Minibinder variants against a Burkholderiales group 1 truncated hemoglobin

The target is a group 1 truncated hemoglobin from Burkholderiales: MKHLLRTLAFLVALTGAAHAQADDSLYQQLGGQPGLTTLMDDFMTRLLADKRMNPFFKDVDHKHVKAQLVAQFCEVSGGPCKLKGPDMKKAHAGMDITKRDFNALVEVLQDSMNAQGIAFSTQNKLLAKLAPMHRDIINTP

The starting design is an 83-residue minibinder: SEERAERIEQKEIIRAILDRQEAEYRAAGGKDAEKLLDIVDELRDIANSPDILENPEKLESAQLKAIGLYVFSRIIQSNLEQQ

Computed backbone of the complex, before any changes:
């Protein structure tokens, strides 16, 4: 029993968090911290190069946005990261996005995931981690 | 079949994400939130289409767009931290 706990803690970067000991196979499939960093670097590079997306992202703090996305994907995929973000009540930082612009964002994201070899089955596993942590809680707030 | 059961589960996961994002946008309010709610409605229409379980390309598109909503919301959240 001690050896199983030690092995699990080693595999999840020794954060000690209980949820980090669960299942990090998705995190490893994404390439861990280095893979997620590469993905988000590629994504931001593509966003800045895309004429449709550049106006939305040219004036944001690129390092901060990339770090936040890496941390969120790390946590969601079972990695050792833990993210606390601000309240969404005021989440309207002047990004006046249209449906056409949103679809362009999604295209750029797909291009980045494809470039990193992230299959749709892996994307589906990410969605599963995002959606149903506590389904009975959805109707409470 | 097992493939169909997996698509039913995938559709339900997409619905749950859309429910969560809708709740976030309604709590935020404002014109930007209304535009995001329009996108949620569009994705619900896609995910609830009668042929969705027989159309894996359509289901995969809805999946990617649901991931996109999550990513975009986190970008907005991150940008607010800089204010």

Every structure and binding outcome described here is computed, and none is measured.

Round 1 makes F72->E, L80->F and E81->P in the binder's third helix. Predicted target engagement is reduced relative to the template, meaning the best design so far, here the starting design. In the template, F72 rests against target M95, I97 and L105, L80 touches target A91 and A93, and E81 hydrogen bonds to target Q68. The variant cannot be placed reliably. A charge in a nonpolar patch or a proline in the helix could each be responsible, and the edits are dropped.

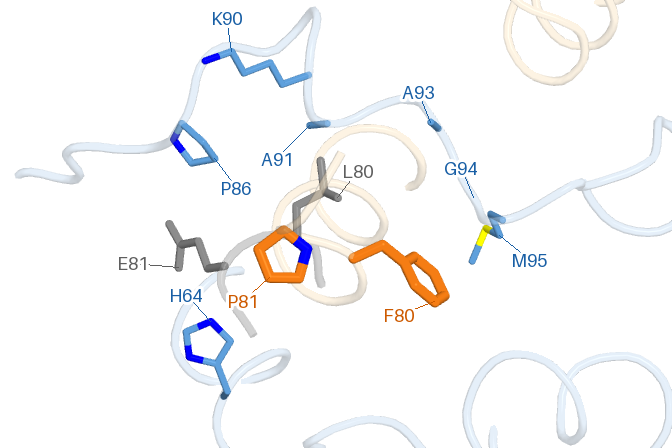
L80->F and E81->P near target H64, P86, A91 and A93, with old side chains in gray, new ones in orange and target residues in blue. In every panel, a dashed line is a polar contact in that particular model; the description keeps to bonds found in a majority of the models.

In round 2, I67->V is predicted to be unfavorable for binding. On the third helix, I67 reaches target Q123 and L127, while the shorter valine reaches only L127. Elsewhere some contacts form, but binder I17 loses target L130. The extra reach of isoleucine seems useful, and the template keeps it.

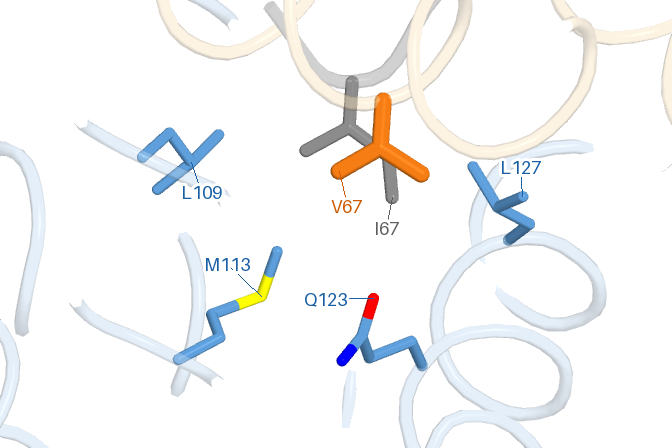
I67->V beside target L109, M113, Q123 and L127.

Should D32->L and I67->E be made, as in round 3, recognition of the target is expected to deteriorate sharply. D32, on the second helix, touches target H92 and lies near the like charge of target D96, so a neutral residue there might seem helpful. However, glutamate at 67 puts a charge where isoleucine meets target L127, which is plausibly the greater cost. No dependable complex emerges to separate the effects, and neither edit is kept.

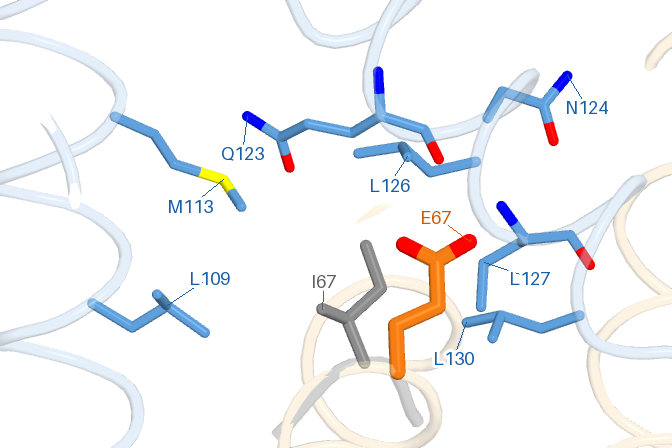
I67->E laid onto the template's pose, among target L109, M113, Q123, L126 and L127.

Round 4 models L69->R, which appears to impair binding severely. The template's L69, on the third helix, lies against the ring of target F102. The variant's position is uncertain, but a long, charged arginine is probably a poor substitute in this nonpolar contact. L69 stays.

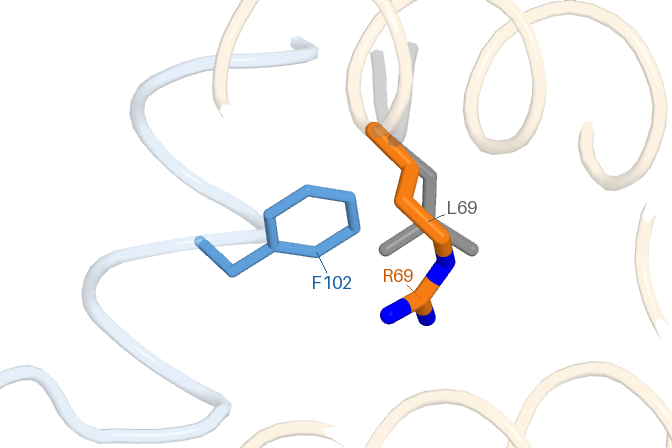
L69->R next to target F102.

Once K35->Y and K65->L are introduced in round 5, the predicted interaction weakens greatly. In the template, K35 on the second helix forms a salt bridge with target D96, and K65 on the third lies along target F102 and V106. Tyrosine cannot make that salt bridge, and branched leucine may fit less well than flexible lysine. With no trustworthy model of the complex, both explanations remain open, and both lysines stay.

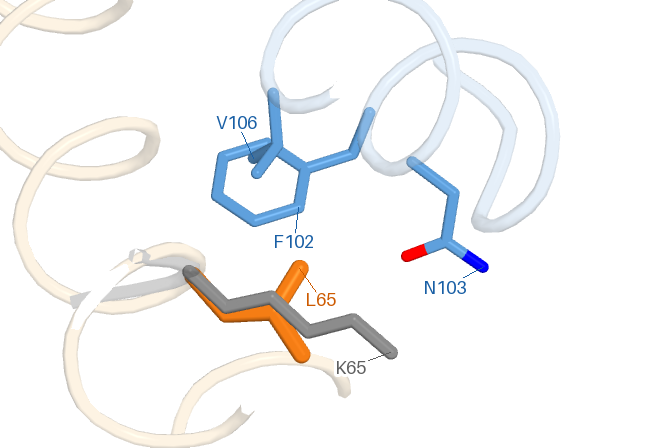
K65->L beside target F102, N103 and V106.

In round 6, N79->I in the binder is expected to raise affinity for the target by a large margin. Near the end of the third helix, asparagine touches target A93, whereas isoleucine meets target V60 and M95. The likely reason for the gain is that a nonpolar side chain suits these hydrophobic neighbors better than an amide does. Binder D32 also trades its closeness to the charge of target D96 for a hydrogen bond to that residue's backbone. This variant becomes the template.

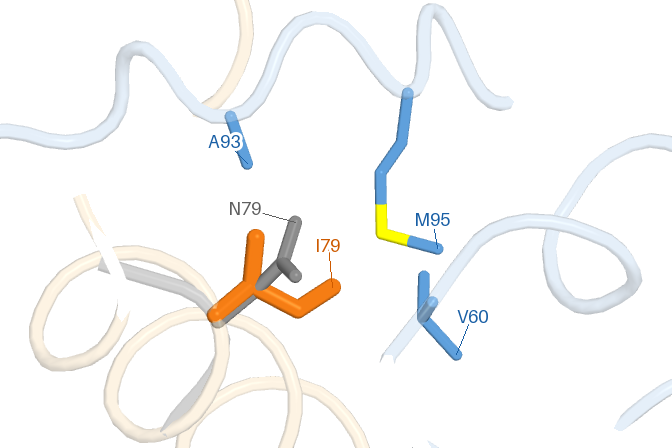
N79->I among target V60, A93 and M95.

Round 7 pairs F72->L with S78->A, and predicted target engagement improves relative to the template. Leucine keeps the contacts that phenylalanine makes with target M95, I97 and L105, so this patch apparently needs no aromatic ring. Further along the third helix, alanine still touches target V65 and Q68, and a hydrogen bond to target H64 now comes from its backbone. Alanine's preference for helices may help, but the contacts change too little to explain the gain or assign it to either edit. Both are carried forward.

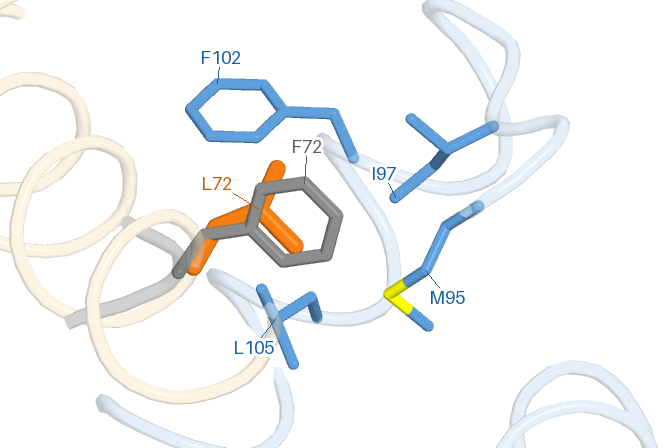
F72->L against target M95, I97, F102 and L105.

In round 8, I75->L together with I76->H is computed to be unfavorable for binding. Both sit on the third helix. Leucine at 75 retains target F57 and L69 and adds F43 and L105, while histidine at 76 retains target M95 but loses A93. The more polar histidine may cost more than the added packing returns, though neither edit is tested alone. The template is unchanged.

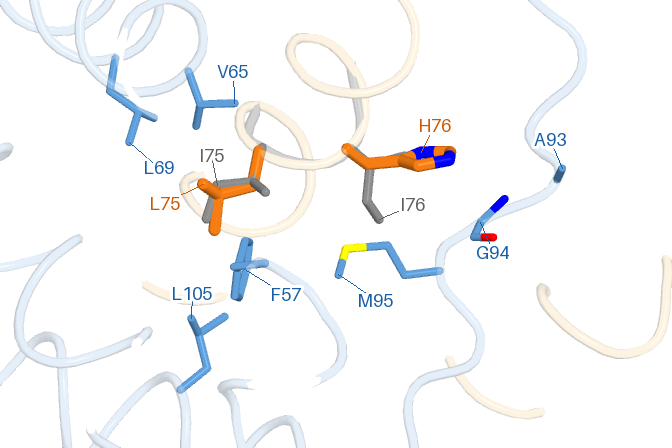
I75->L and I76->H among target F57, L69, A93, M95 and L105.

With V71->L, Q77->W and I79->D in round 9, predicted recognition of the target deteriorates steeply. On the template's third helix, V71 sits among target F43, F73 and L109, Q77 only grazes target Q72, P86 and M88, and I79 touches target V60. The variant finds no well-defined position. Aspartate is a natural suspect, since it puts a charge where round 6 favors a hydrophobic residue, but the larger side chains at 71 and 77 could contribute. All are discarded.

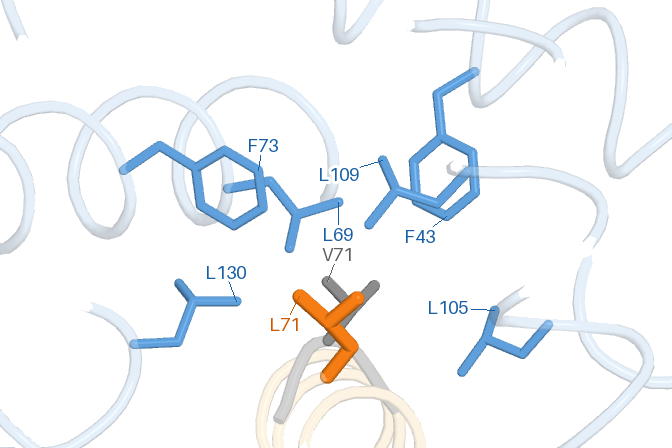
V71->L surrounded by target F43, L69, F73, L105 and L109.

Round 10 models Q10->E, R20->P and L64->A, which together appear to enhance binding. On the first helix, position 10 remains at the fringe of target N124, and proline at 20 exchanges arginine's hydrogen bond to the backbone of target L130 for contact with P132. On the third helix, alanine at 64 keeps target Q110 and touches F120 in place of V106.

The second helix shifts its contacts too: binder D32 gains a hydrogen bond to the backbone of target A93, and binder K35 and L36 meet target I97 and M88 respectively, while binder I39 loses target K99. The proline or the smaller alanine may let the helices settle differently, but no single edit can be credited. All three enter the template.

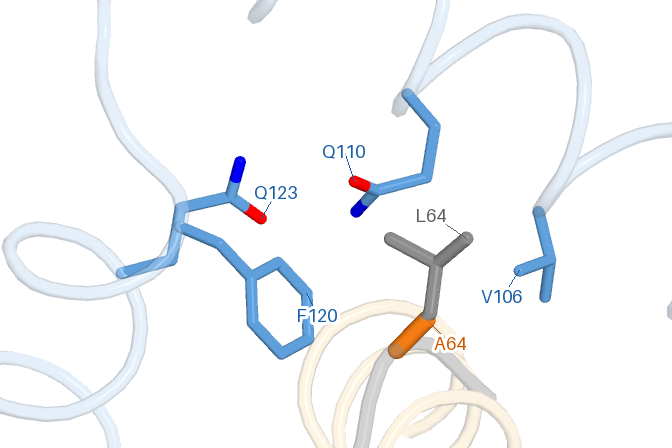
L64->A near target V106, Q110, F120 and Q123.

Once Q77->F is introduced in round 11, the modeled interaction persists about unaltered. Glutamine only brushes target Q72 and the loop from P86 to M88, whereas phenylalanine rests on P86 and M88. Binder E24, Y25 and L36 all lose contact with target M88, so the ring may simply trade one way of covering that methionine for another. The template keeps Q77.

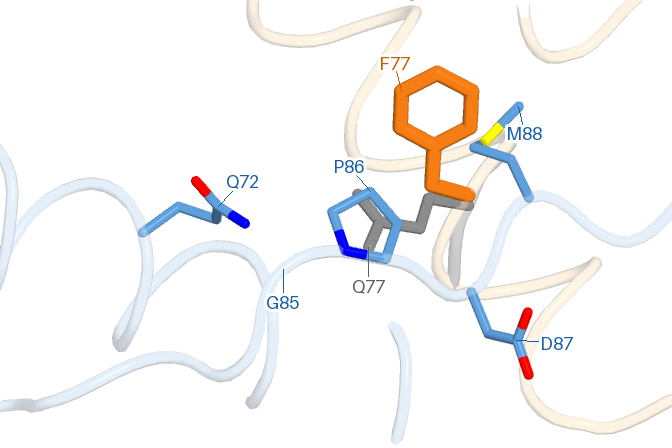
Q77->F beside target Q72, P86, D87 and M88.

In round 12, Q63->F is expected to lower affinity for the target. Early in the third helix, Q63 lies against target F120 and L127 and hydrogen bonds to N124. Phenylalanine touches the same residues but cannot make that bond, and the salt bridge from binder K35 to target D96 also disappears. These polar losses probably outweigh anything the ring adds, and Q63 stays.

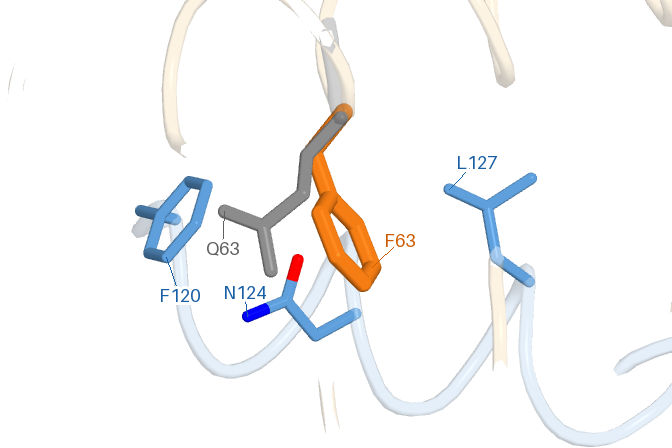
Q63->F against target F120, N124 and L127.

Round 13 combines E42->D, V71->I and Q77->N, and predicted target engagement is comparable to the template's. On the second helix, aspartate at 42 turns a marginal contact with target K99 into a salt bridge. Isoleucine at 71 keeps target F43, F73 and L109, and asparagine at 77 hydrogen bonds to the backbone of target P86 and touches M88. Meanwhile binder I79 loses target M95, and binder D32 loses its bond to the backbone of target G94. Gains and losses may cancel, and the edits are not adopted.

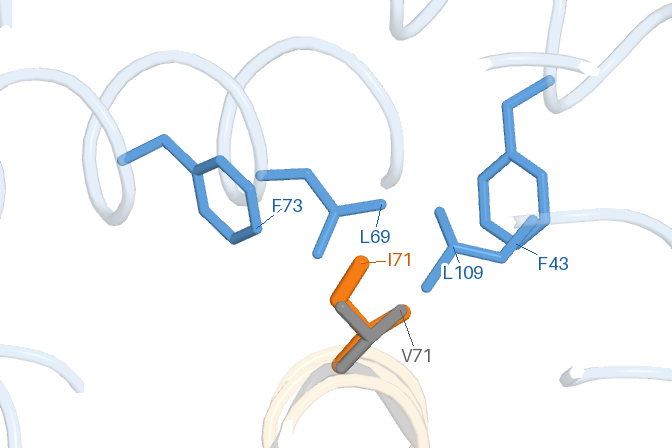
V71->I among target F43, L69, F73 and L109.

In round 14, the set I17->Y, V71->H and I79->L is predicted to be strongly unfavorable for binding. Each replaces a residue in a nonpolar contact: I17 on the first helix with target L127, L130 and A131, V71 with target F43, F73 and L109, and I79 with target V60, A93 and M95. A polar histidine in the pocket around 71 is a plausible cause, but the variant's placement is too uncertain to show it. The template stands.

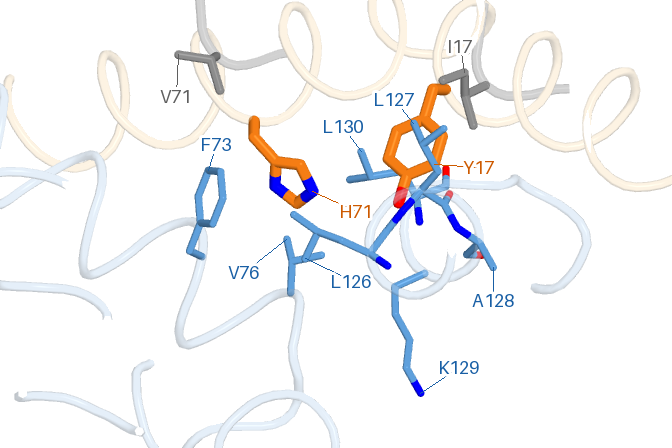
V71->H and I17->Y laid onto the template's pose, near target F73, V76, L127 and L130.

Should A16->E, I17->F and V71->I be made, as in round 15, recognition is expected to continue much as before. On the first helix, glutamate at 16 reaches target H134, where alanine only skims A131 and P132. Phenylalanine at 17 keeps target L127 and L130 but loses A131. Isoleucine at 71 again preserves valine's contacts, and binder I79 again loses target M95. These hydrophobic swaps at 17 and 71 seem tolerated, but nothing is carried forward.

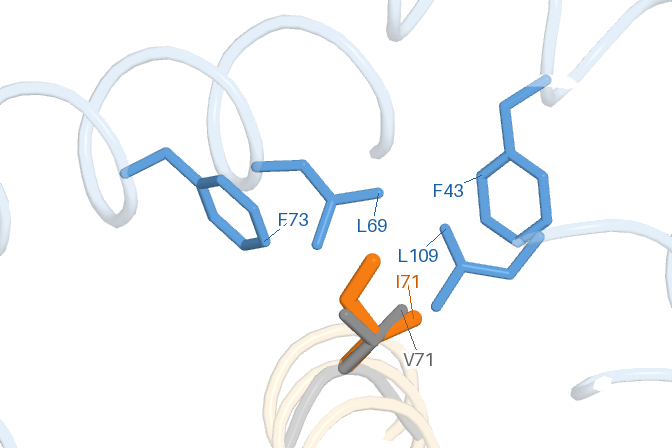
V71->I with target F43, L69, F73 and L109 around it.

Round 16 models I13->V, A28->E and K65->S, and they appear to impair binding greatly. On the template's first helix, I13 touches target L127 and A128, and A28 touches target M88, while K65 on the third covers target F102 and V106. No reliable arrangement is found for the variant. Shortening 13 and 65 likely removes packing, and glutamate brings bulk and charge beside a methionine. As in round 5, K65 is not changed alone, so its share is unknown. The edits are dropped.

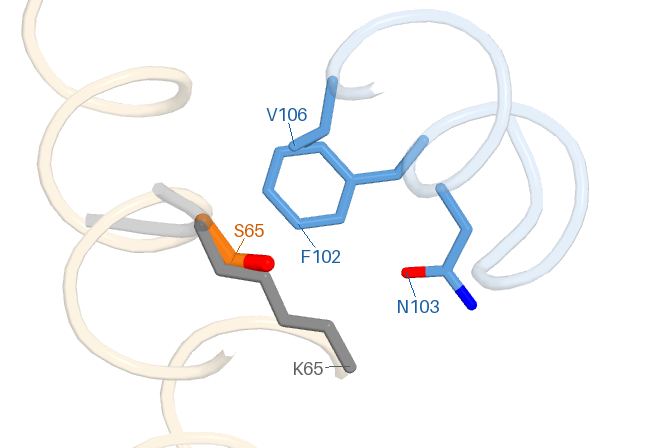
K65->S laid onto the template's pose, beside target F102, N103 and V106.

Once A16->L, E42->Y and E60->K are introduced in round 17, the predicted interaction stays about as strong. Positions 16 and 42 go from marginal to closer contact: leucine meets target A131 and I137, and tyrosine lies on target K99, F102 and N103, hydrogen bonding to N103. Position 60, on the third helix, touches target F120 with either charge. Binder Y70 loses target F73 and binder I75 loses target V65, which may offset the gains at the edge. The template is retained.

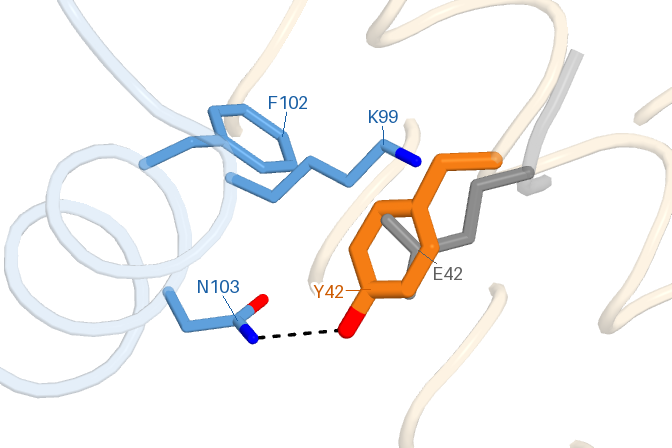
E42->Y beside target K99, F102 and N103.

The best design overall is the template from round 10, which carries Q10->E, R20->P, L64->A, F72->L, S78->A and N79->I and is predicted to bind far better than the start: SEERAERIEEKEIIRAILDPQEAEYRAAGGKDAEKLLDIVDELRDIANSPDILENPEKLESAQAKAIGLYVLSRIIQAILEQQ

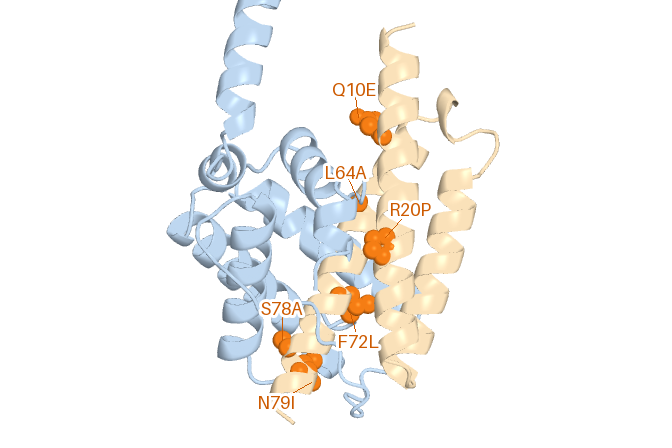
The whole final complex, with the target in pale blue, the binder in pale orange and side chains that differ from the start as orange spheres.

The predictions favor a binder whose third helix presents a largely aliphatic face to the target. Isoleucine at 79, against target V60 and M95, is the only gain traced to a single edit. Position 67 does better with isoleucine than valine against target Q123 and L127, and 69 far better with leucine than arginine against target F102. Grouped edits suggest valine or isoleucine at 71 for the pocket of target F43, F73 and L109, leucine at 72, isoleucine at 75 and 76, and room for alanine at 64 and 78.

Around that face, the predictions favor glutamine at 63 for its hydrogen bond to target N124. Less certainly, they favor lysine at 35 for target D96, lysine at 65 along target F102 and V106, and hydrophobic residues at 13 and 17 for target L127. They argue against charged or polar side chains at 67, 69, 71, 72, 76 and 79, although only 69 is tested that way alone. Variants that add contacts at the edge positions 16, 42 and 77 lose others elsewhere and bring no clear predicted gain.